# Reshaping a minibinder for a HIT family protein

An arginine stands out on the target, a HIT family protein. It projects from a short helix, bringing positive charge to a site rich in aspartate and glutamate. Facing it is a minibinder of 93 residues in three helices.

Target sequence: MIDCIFCRITRGEIPASHVYSDDLITAFMDIQPVNPGHLLVIPNTHASSLADLDPELGSHMFEVAMRLASGLKGSTTVQCEGVNLYLADGKAAGQEVFHIHLHVIPRFSGDNRGVLFASRSSGNSDQKERLDQIAASIRTSLLHNVSSGDEQTEPVIHDE

Starting binder: NPETSEEIWERRIRDNEEFRERVESMTDEELAEELDKLREERAAEKANYAELKRRAKGDPGIDLYQVRRQFYRVEASLESKIKIILEELRKRQ

Structure prediction before any mutation:
């Protein structure tokens, strides 16, 4: 079994450019940045996916990401006019390290990084009906999670 | 006087390196015993955290913010120690 590279970073086995730590999360510089100042925010405990992540950890990660985004925009050394927050959950979304990480990416006019998604559907009346059907299906799926009594009460802790 | 972010990071790294050194000096039997102890502690902490979350729904005297911070601090430490032992055992096999 290959050990998690982000866990190795938090254990001090692999060097990283540290930005922020508390009891819950750590943030450090991405070594393959989209733009200078690109950060990663991770939970200190290993969680492979959003399903494995305690929602309160996710909330804290987002709070810290908001503070880091403000710090980037206020920086005198990092060019930052806007920020992308990006998280890939699952291989299909492009996740390559299976330790949840939230990207904080500085953006500026003319950085030539393009759009995240190039093609989107046109709107029309048939589209509204399809959107309503999908929305209802999602609402039903959310009710099943609540109705089954399955609460998000336990962090997912991987013991290997 | 609370720790700064940098002090937290440095302490975590130092503590893990010290534990690695201890683990290298332990026998296979000692490592197996320590691993069992850490796994039992992890299970007990997880159960206690679940209990405190449940009780907090009816008891505003329970500060869930502090409970969560303490739980995840302990869990991060236990996870690291378990991984360090497992890696050493793998190396000896």
């Amino acid at each position: 079994m290959i050990d998690c590279i982000f866990c190795r970073i938090t254990r001090g086995e692999i060097p990283a450019s540290h930005v922020y730590s508390d009891d819950l999360i750590t943030a450090f510089m991405d070594i393959q940045p989209v733009n200078p100042g690109h950060l990663l925010v991770i939970p200190n405990t290993h969680a492979s996916s959003l399903a494995d992540l305690d929602p309160e950890l996710g909330s804290h990660m987002f709070e810290v990401a908001m503070r880091l985004a403000s710090g980037l925009k206020g920086s005198t050394t990092v060019q930052c006019e806007g920020v992308n927050l990006y998280l890939a959950d699952g291989k299909a979304a492009g996740q390559e390290v299976f330790h949840i990480h939230l990207h904080v990416i500085p953006r500026f006019s003319g950085d030539n990084r393009g759009v995240l998604f190039a093609s989107r559907s046109s709107g029309n009346s048939d589209q509204k009906e399809r959107l309503d059907q999908i929305a209802a299906s999602i609402r039903t799926s959310l009710l099943h999670n609540v109705s089954s009594g399955d609460e998000q009460t336990e962090p997912v802790i991987h013991d290997e | 006087n609370p720790e700064t972010s940098e002090e937290i990071w440095e302490r975590r790294i130092r503590d893990n390196e010290e534990f690695r050194e201890r683990v290298e000096s332990m026998t296979d039997e000692e490592l197996a015993e320590e691993l069992d102890k850490l796994r039992e502690e992890r299970a007990a902490e997880k159960a206690n955290y679940a209990e405190l979350k449940r009780r907090a729904k009816g008891d505003p005297g329970i500060d869930l913010y502090q409970v969560r911070r303490q739980f995840y601090r302990v869990e991060a430490s236990l996870e690291s120690k378990i991984k360090i032992i497992l890696e050493e055992l793998r190396k000896r096999q």

All structures and binding effects described here are computed, not measured. Each candidate makes changes to the working design, the best binder so far.

## Ile13Glu and Lys57Arg

With Ile13Glu and Lys57Arg, the binder is predicted to bind much more weakly, so the starting design stays. Ile13, in helix 1, rests against target Gly12, which glutamate hardly reaches. Arg57, in helix 2, only grazes target Gln152. Trading hydrophobic packing for a charge is the likelier cost, though the changes are not tested separately.

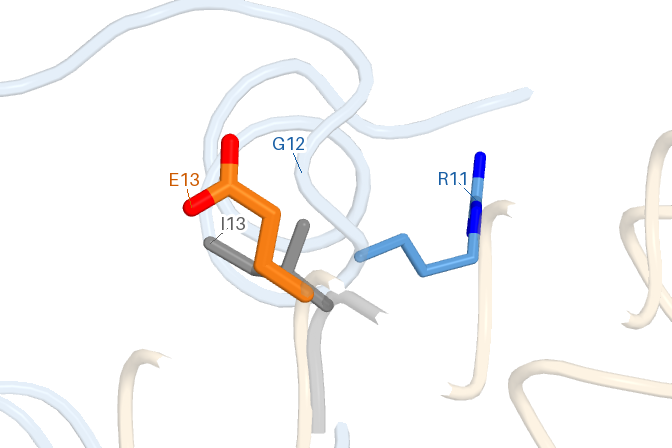
Ile13Glu, with the old side chain gray, the new one orange, and target Arg11 and Gly12 blue. Only one of the repeated predictions is pictured each time, with dashes for its possible hydrogen bonds; a bond that most other predictions lack is treated as absent in the text.

## Trp9Tyr and Lys53Tyr

Trp9Tyr with Lys53Tyr is predicted to diminish binding and is set aside. The binder's Trp9 spreads across target Ile9, Thr10, His18 and Thr26, while the smaller tyrosine keeps only His18. New packing from Tyr53 against target Gln152 and Thr153 apparently cannot compensate.

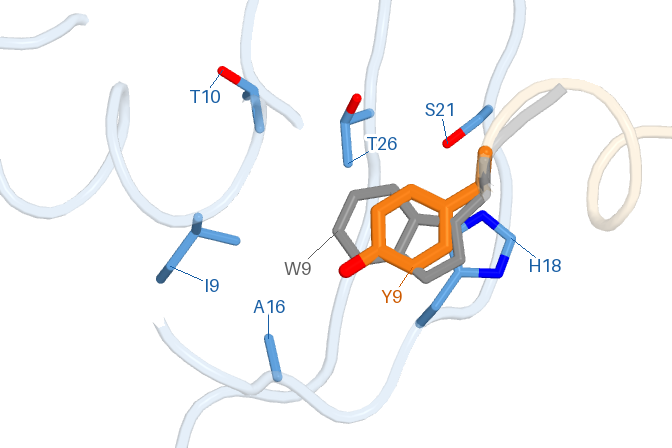
Trp9Tyr among target Ile9, Thr10, His18 and Thr26.

## Tyr65Arg and Arg68Ala

Tyr65Arg and Arg68Ala, both in helix 3, are predicted to boost binding and join the working design. Tyr65 has no stable partner, whereas arginine forms a salt bridge with target Glu63. Ala68 gives up a salt bridge to target Glu56 but still sits against it. The binder's Leu64 and Tyr49 now meet target Glu56 and Asp54, respectively, suggesting that a short side chain lets its neighbours settle closer.

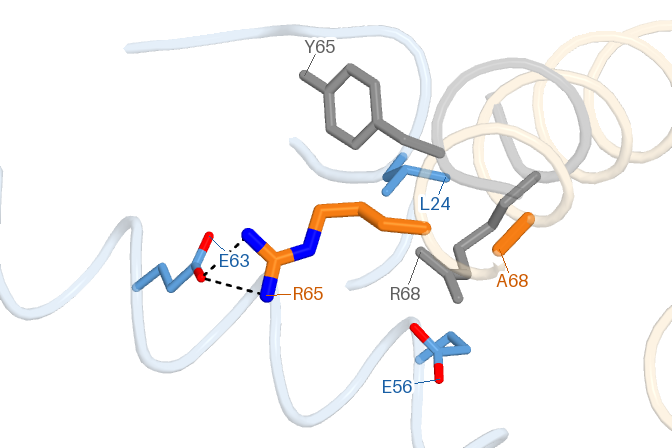
Tyr65Arg and Arg68Ala near target Leu24, Glu56 and Glu63.

## Ile8Ala and Arg90Met

Combining Ile8Ala and Arg90Met reduces predicted binding, and neither is kept. Ile8 lies against target Ser21 and Asp22, but alanine merely brushes Ser21. Binder position 90 has no lasting contact in either form, so lost packing in helix 1 is the simpler explanation.

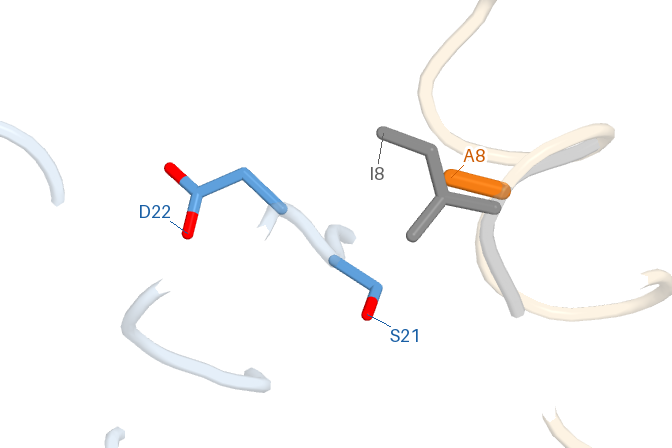
Ile8Ala beside target Ser21 and Asp22.

## Arg20Gly and Arg65Glu

After Arg20Gly and Arg65Glu, predicted binding is essentially unchanged, and the working design stands. Salt bridges to target Glu13 and Glu63 disappear, and Glu65 faces a like charge. Removing Arg20 may ease repulsion from target Arg11, or these bridges may be worth little. The latter would point to Ala68 as the source of the earlier gain.

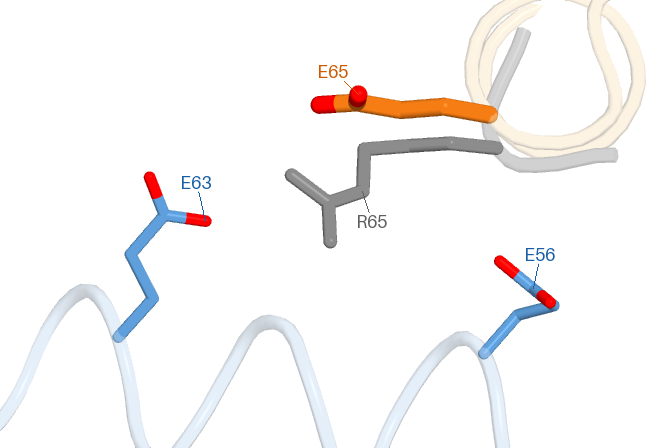
Arg65Glu near target Glu56 and Glu63.

## Arg12Glu and Arg39Met

Arg12Glu and Arg39Met are predicted to diminish binding sharply, and both are dropped. Arg12 donates hydrogen bonds to target Thr26 and the backbone of Asp22, a role glutamate cannot fill. The binder shifts, and its Ser5 and Ile8 lose contacts along target Tyr20 to Asp22. Since position 39 has no consistent partner before or after, Arg12 looks like an anchor for helix 1.

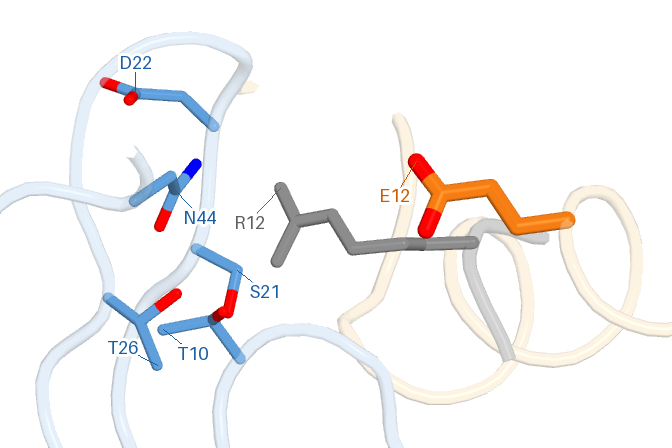
Arg12Glu with target Ser21, Asp22 and Thr26.

## Tyr49Phe and Leu64Met

The candidate carrying Tyr49Phe and Leu64Met is predicted to bind about as tightly as the working design, which stays. Phenylalanine lacks the hydroxyl that bonds to target Asp54, and methionine only skims target Glu56, where leucine fits snugly. These contacts seem dispensable, although new packing between binder Ala76 and target Asn44 may offset their loss.

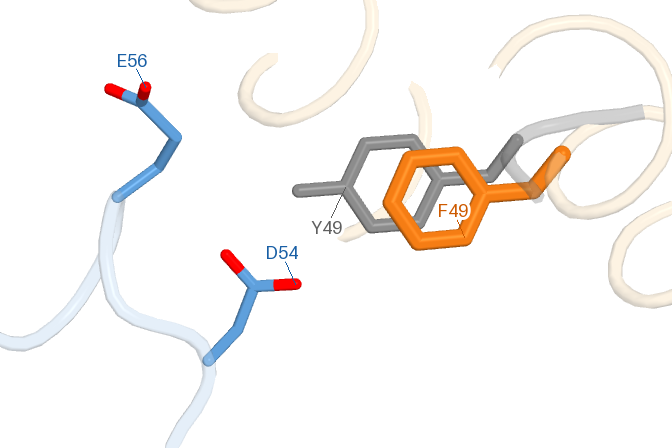
Tyr49Phe beside target Asp54 and Glu56.

## Tyr72Met and Glu75Leu

With Tyr72Met and Glu75Leu, predicted binding is reduced, so the pair is discarded. Tyr72, in helix 3, nestles among target Leu24, Thr45, Asp54 and Leu57 and hydrogen-bonds to Asp54. Methionine keeps much of the packing but loses Thr45 and the bond, while Leu75 touches Thr45 as glutamate does. Binder Glu79 also loses its hydrogen bond to the target's His46 backbone, so missing polar contacts may explain the decline.

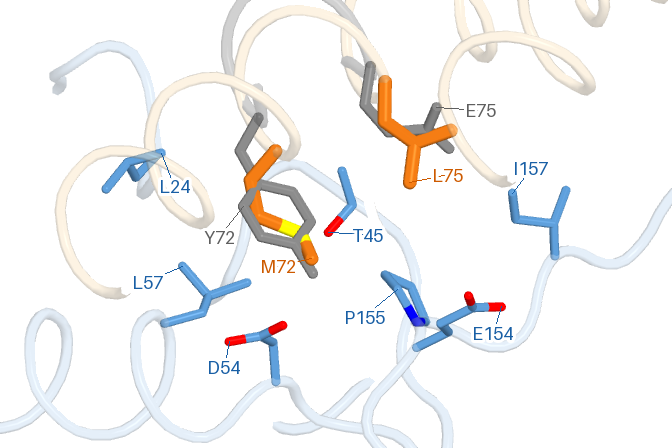
Tyr72Met and Glu75Leu among target Leu24, Thr45, Asp54 and Leu57.

## Leu86Ile and Glu87Arg

Leu86Ile and Glu87Arg leave predicted binding about level and are not adopted. Isoleucine loosens the contact with target Asp159. Arg87 exchanges a salt bridge to target Arg11 for one to Glu13, but sits near the target's positive Arg8 and Arg11. On this mixed patch, either charge probably meets both attraction and repulsion.

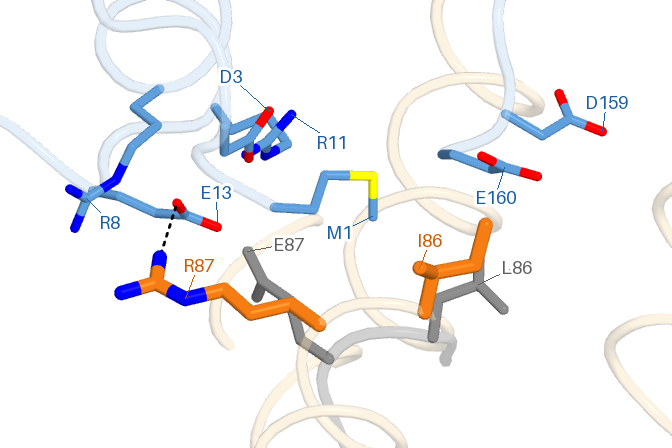
Leu86Ile and Glu87Arg near target Arg8, Arg11, Glu13 and Asp159.

## Glu6Arg and Tyr72Asp

A binder with Glu6Arg and Tyr72Asp is predicted to bind far more weakly and goes no further. It cannot be placed reliably on the target, so its contacts are unknown. Glu6 has only a glancing contact with target His18 to lose. Replacing Tyr72, however, removes a well-packed ring and would set a negative charge beside target Asp54, a plausible cause.

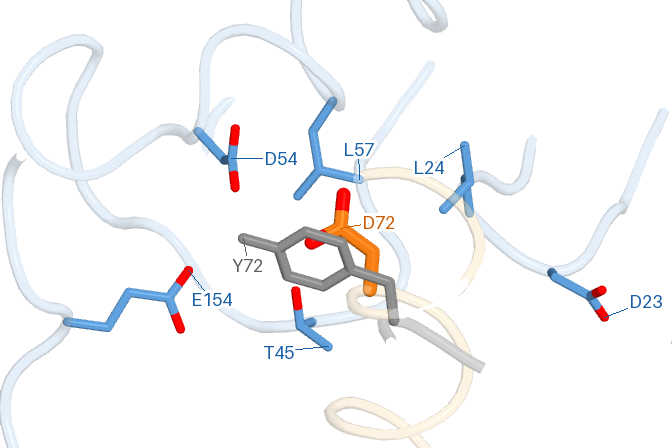
Tyr72Asp laid onto the earlier design's pose, with target Leu24, Thr45, Asp54 and Leu57.

## Tyr49Trp and Lys83Ser

Tyr49Trp and Lys83Ser make little difference to predicted binding, and the working design holds. Tryptophan preserves the hydrogen bond to target Asp54. Serine gives up lysine's contact with target Asp159 but hydrogen-bonds to target Arg11. Binder Arg90 gains target Ile2 and Asp3 while binder Arg42 leaves target Ile157, so the trades may cancel.

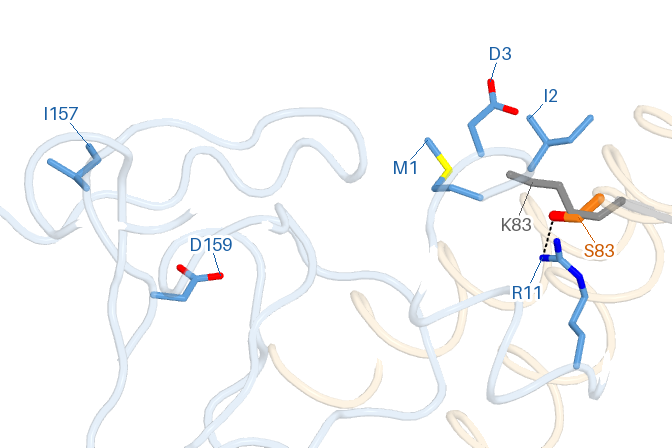
Lys83Ser near target Ile2, Asp3, Arg11 and Asp159.

## Arg20Tyr and Arg73Gly

Together, Arg20Tyr and Arg73Gly are predicted to diminish binding, and neither carries forward. Salt bridges to target Glu13 and Asp23 vanish, and helix 3 loses contacts with target Thr45 and the His46 backbone. Because an earlier candidate tolerates losing Arg20, suspicion falls on Gly73, which removes packing and may make the helix less stable.

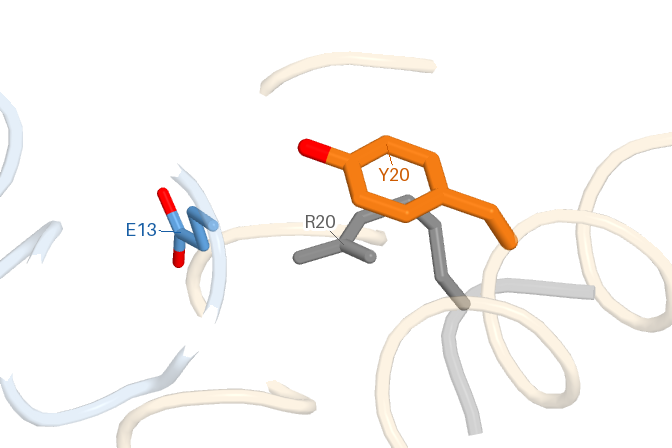
Arg20Tyr beside target Glu13.

## Ile8Thr and Lys83Asp

With Ile8Thr and Lys83Asp, predicted binding is improved, and this becomes the working design. Threonine, branched like isoleucine, retains the packing against target Ser21 and Asp22. Lys83 holds a positive charge against target Arg11, whereas aspartate forms a salt bridge with it. Asp83 also touches target Met1 and Ile2 and hydrogen-bonds to the Met1 backbone. This better chemical match probably drives the gain, though threonine may contribute.

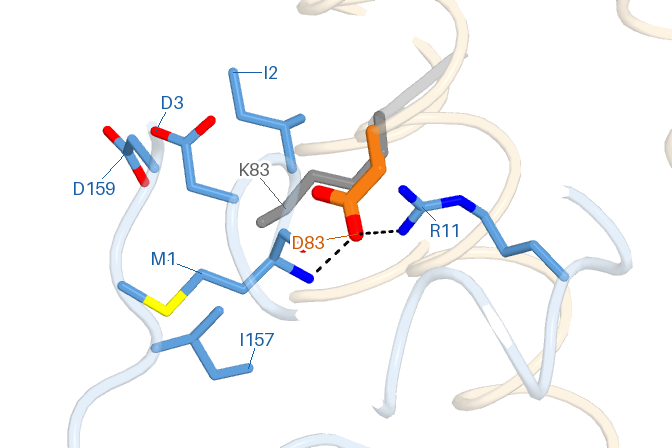
Lys83Asp with target Met1, Ile2 and Arg11.

## Tyr72His and Glu75Asp

Tyr72His with Glu75Asp leaves predicted binding roughly unchanged, and the pair is not taken up. Histidine still fits against target Leu24 and Leu57 and hydrogen-bonds to Asp54, while Asp75 stays against target Thr45. Unlike methionine or aspartate, histidine offers an aromatic ring with a hydrogen-bond donor, which may be why it can stand in for tyrosine.

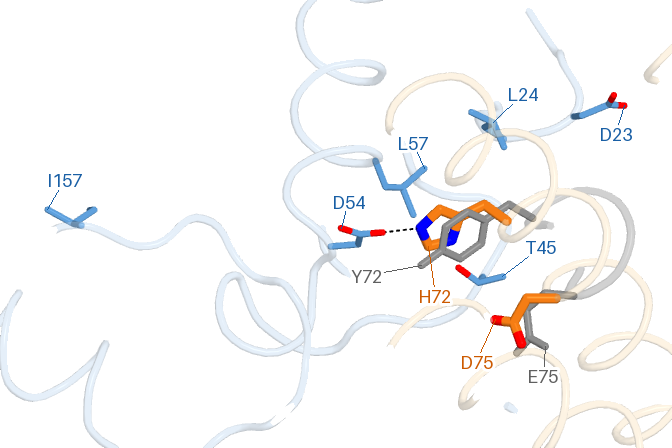
Tyr72His and Glu75Asp among target Leu24, Thr45, Asp54 and Leu57.

## Glu6Ala and Ala68Lys

The Glu6Ala and Ala68Lys candidate is predicted to bind more weakly and is passed over. Position 6 remains at the fringe of target His18. Lys68 gains a salt bridge to target Asp54, but binder Lys53 loses its own, and binder Leu64 and Tyr72 shed some packing. A long side chain at 68 appears to crowd its neighbours.

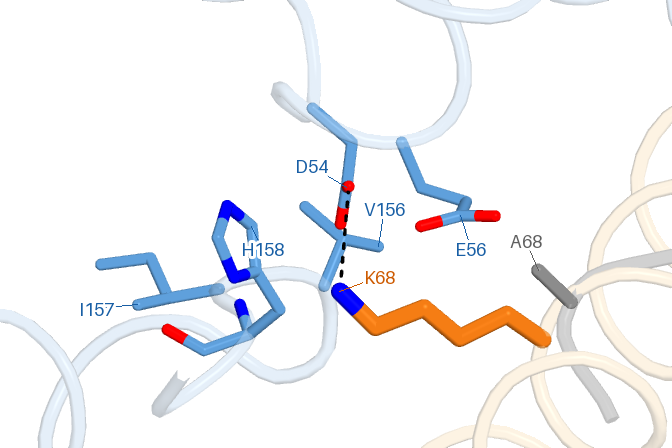
Ala68Lys beside target Asp54 and Glu56.

## Arg12Gly and Ile84Glu

With Arg12Gly and Ile84Glu, predicted binding is greatly reduced, and the working design is retained. Glycine forfeits the hydrogen bonds to target Asp22 and Thr26, and the binder's Trp9, Ile13 and Arg20 all lose some packing. A new salt bridge from Glu84 to target Arg11, close to the like charge of Glu13, does not rescue it. Helix 1 again seems to depend on Arg12.

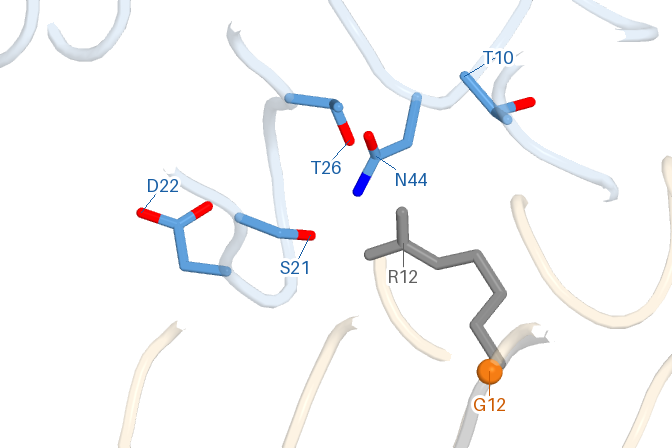
Arg12Gly with target Ser21, Asp22 and Thr26.

## The final design: Ile8Thr, Tyr65Arg, Arg68Ala and Lys83Asp

The best design overall carries these four changes and is predicted to bind far more tightly than the starting binder, with a confidently modelled interface.

Final binder: NPETSEETWERRIRDNEEFRERVESMTDEELAEELDKLREERAAEKANYAELKRRAKGDPGIDLRQVARQFYRVEASLESKIDIILEELRKRQ

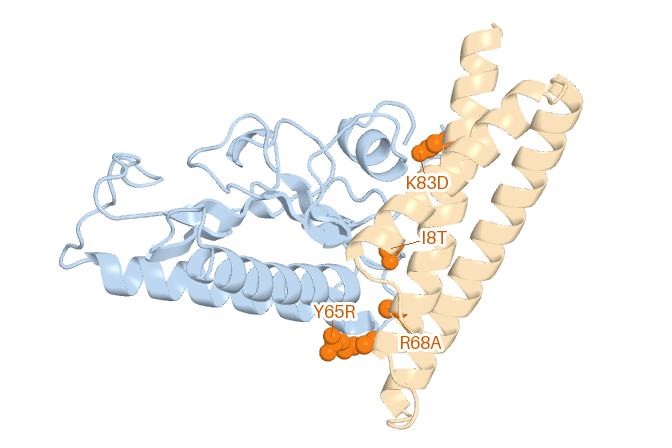
The whole final complex, with the target pale blue, the binder pale orange, and side chains that differ from the start as orange spheres.

## What this target wants

The predictions favor an interface carried by binder helices 1 and 3, although the paired changes make each residue's role an inference. In helix 1, they favor arginine at 12 to hydrogen-bond with target Asp22 and Thr26, a broad tryptophan at 9, a hydrophobic residue at 13 and a branched side chain at 8.

In helix 3, they favor an aromatic hydrogen-bond donor at 72, tyrosine or histidine, facing target Asp54 and the nearby leucines. They also favor a small residue at 68, arginine at 73 beside target Asp23, and aspartate at 83 to pair with target Arg11. Binder positions 20, 49, 64, 65, 86 and 87 appear more forgiving.

The changes to avoid are removing Arg12, shrinking Trp9, cutting position 8 to alanine, placing an acid at 13 or 72, lengthening 68 and putting glycine at 73. An added salt bridge does not guarantee tighter predicted binding, and it seems most useful when the surrounding packing and hydrogen bonds survive.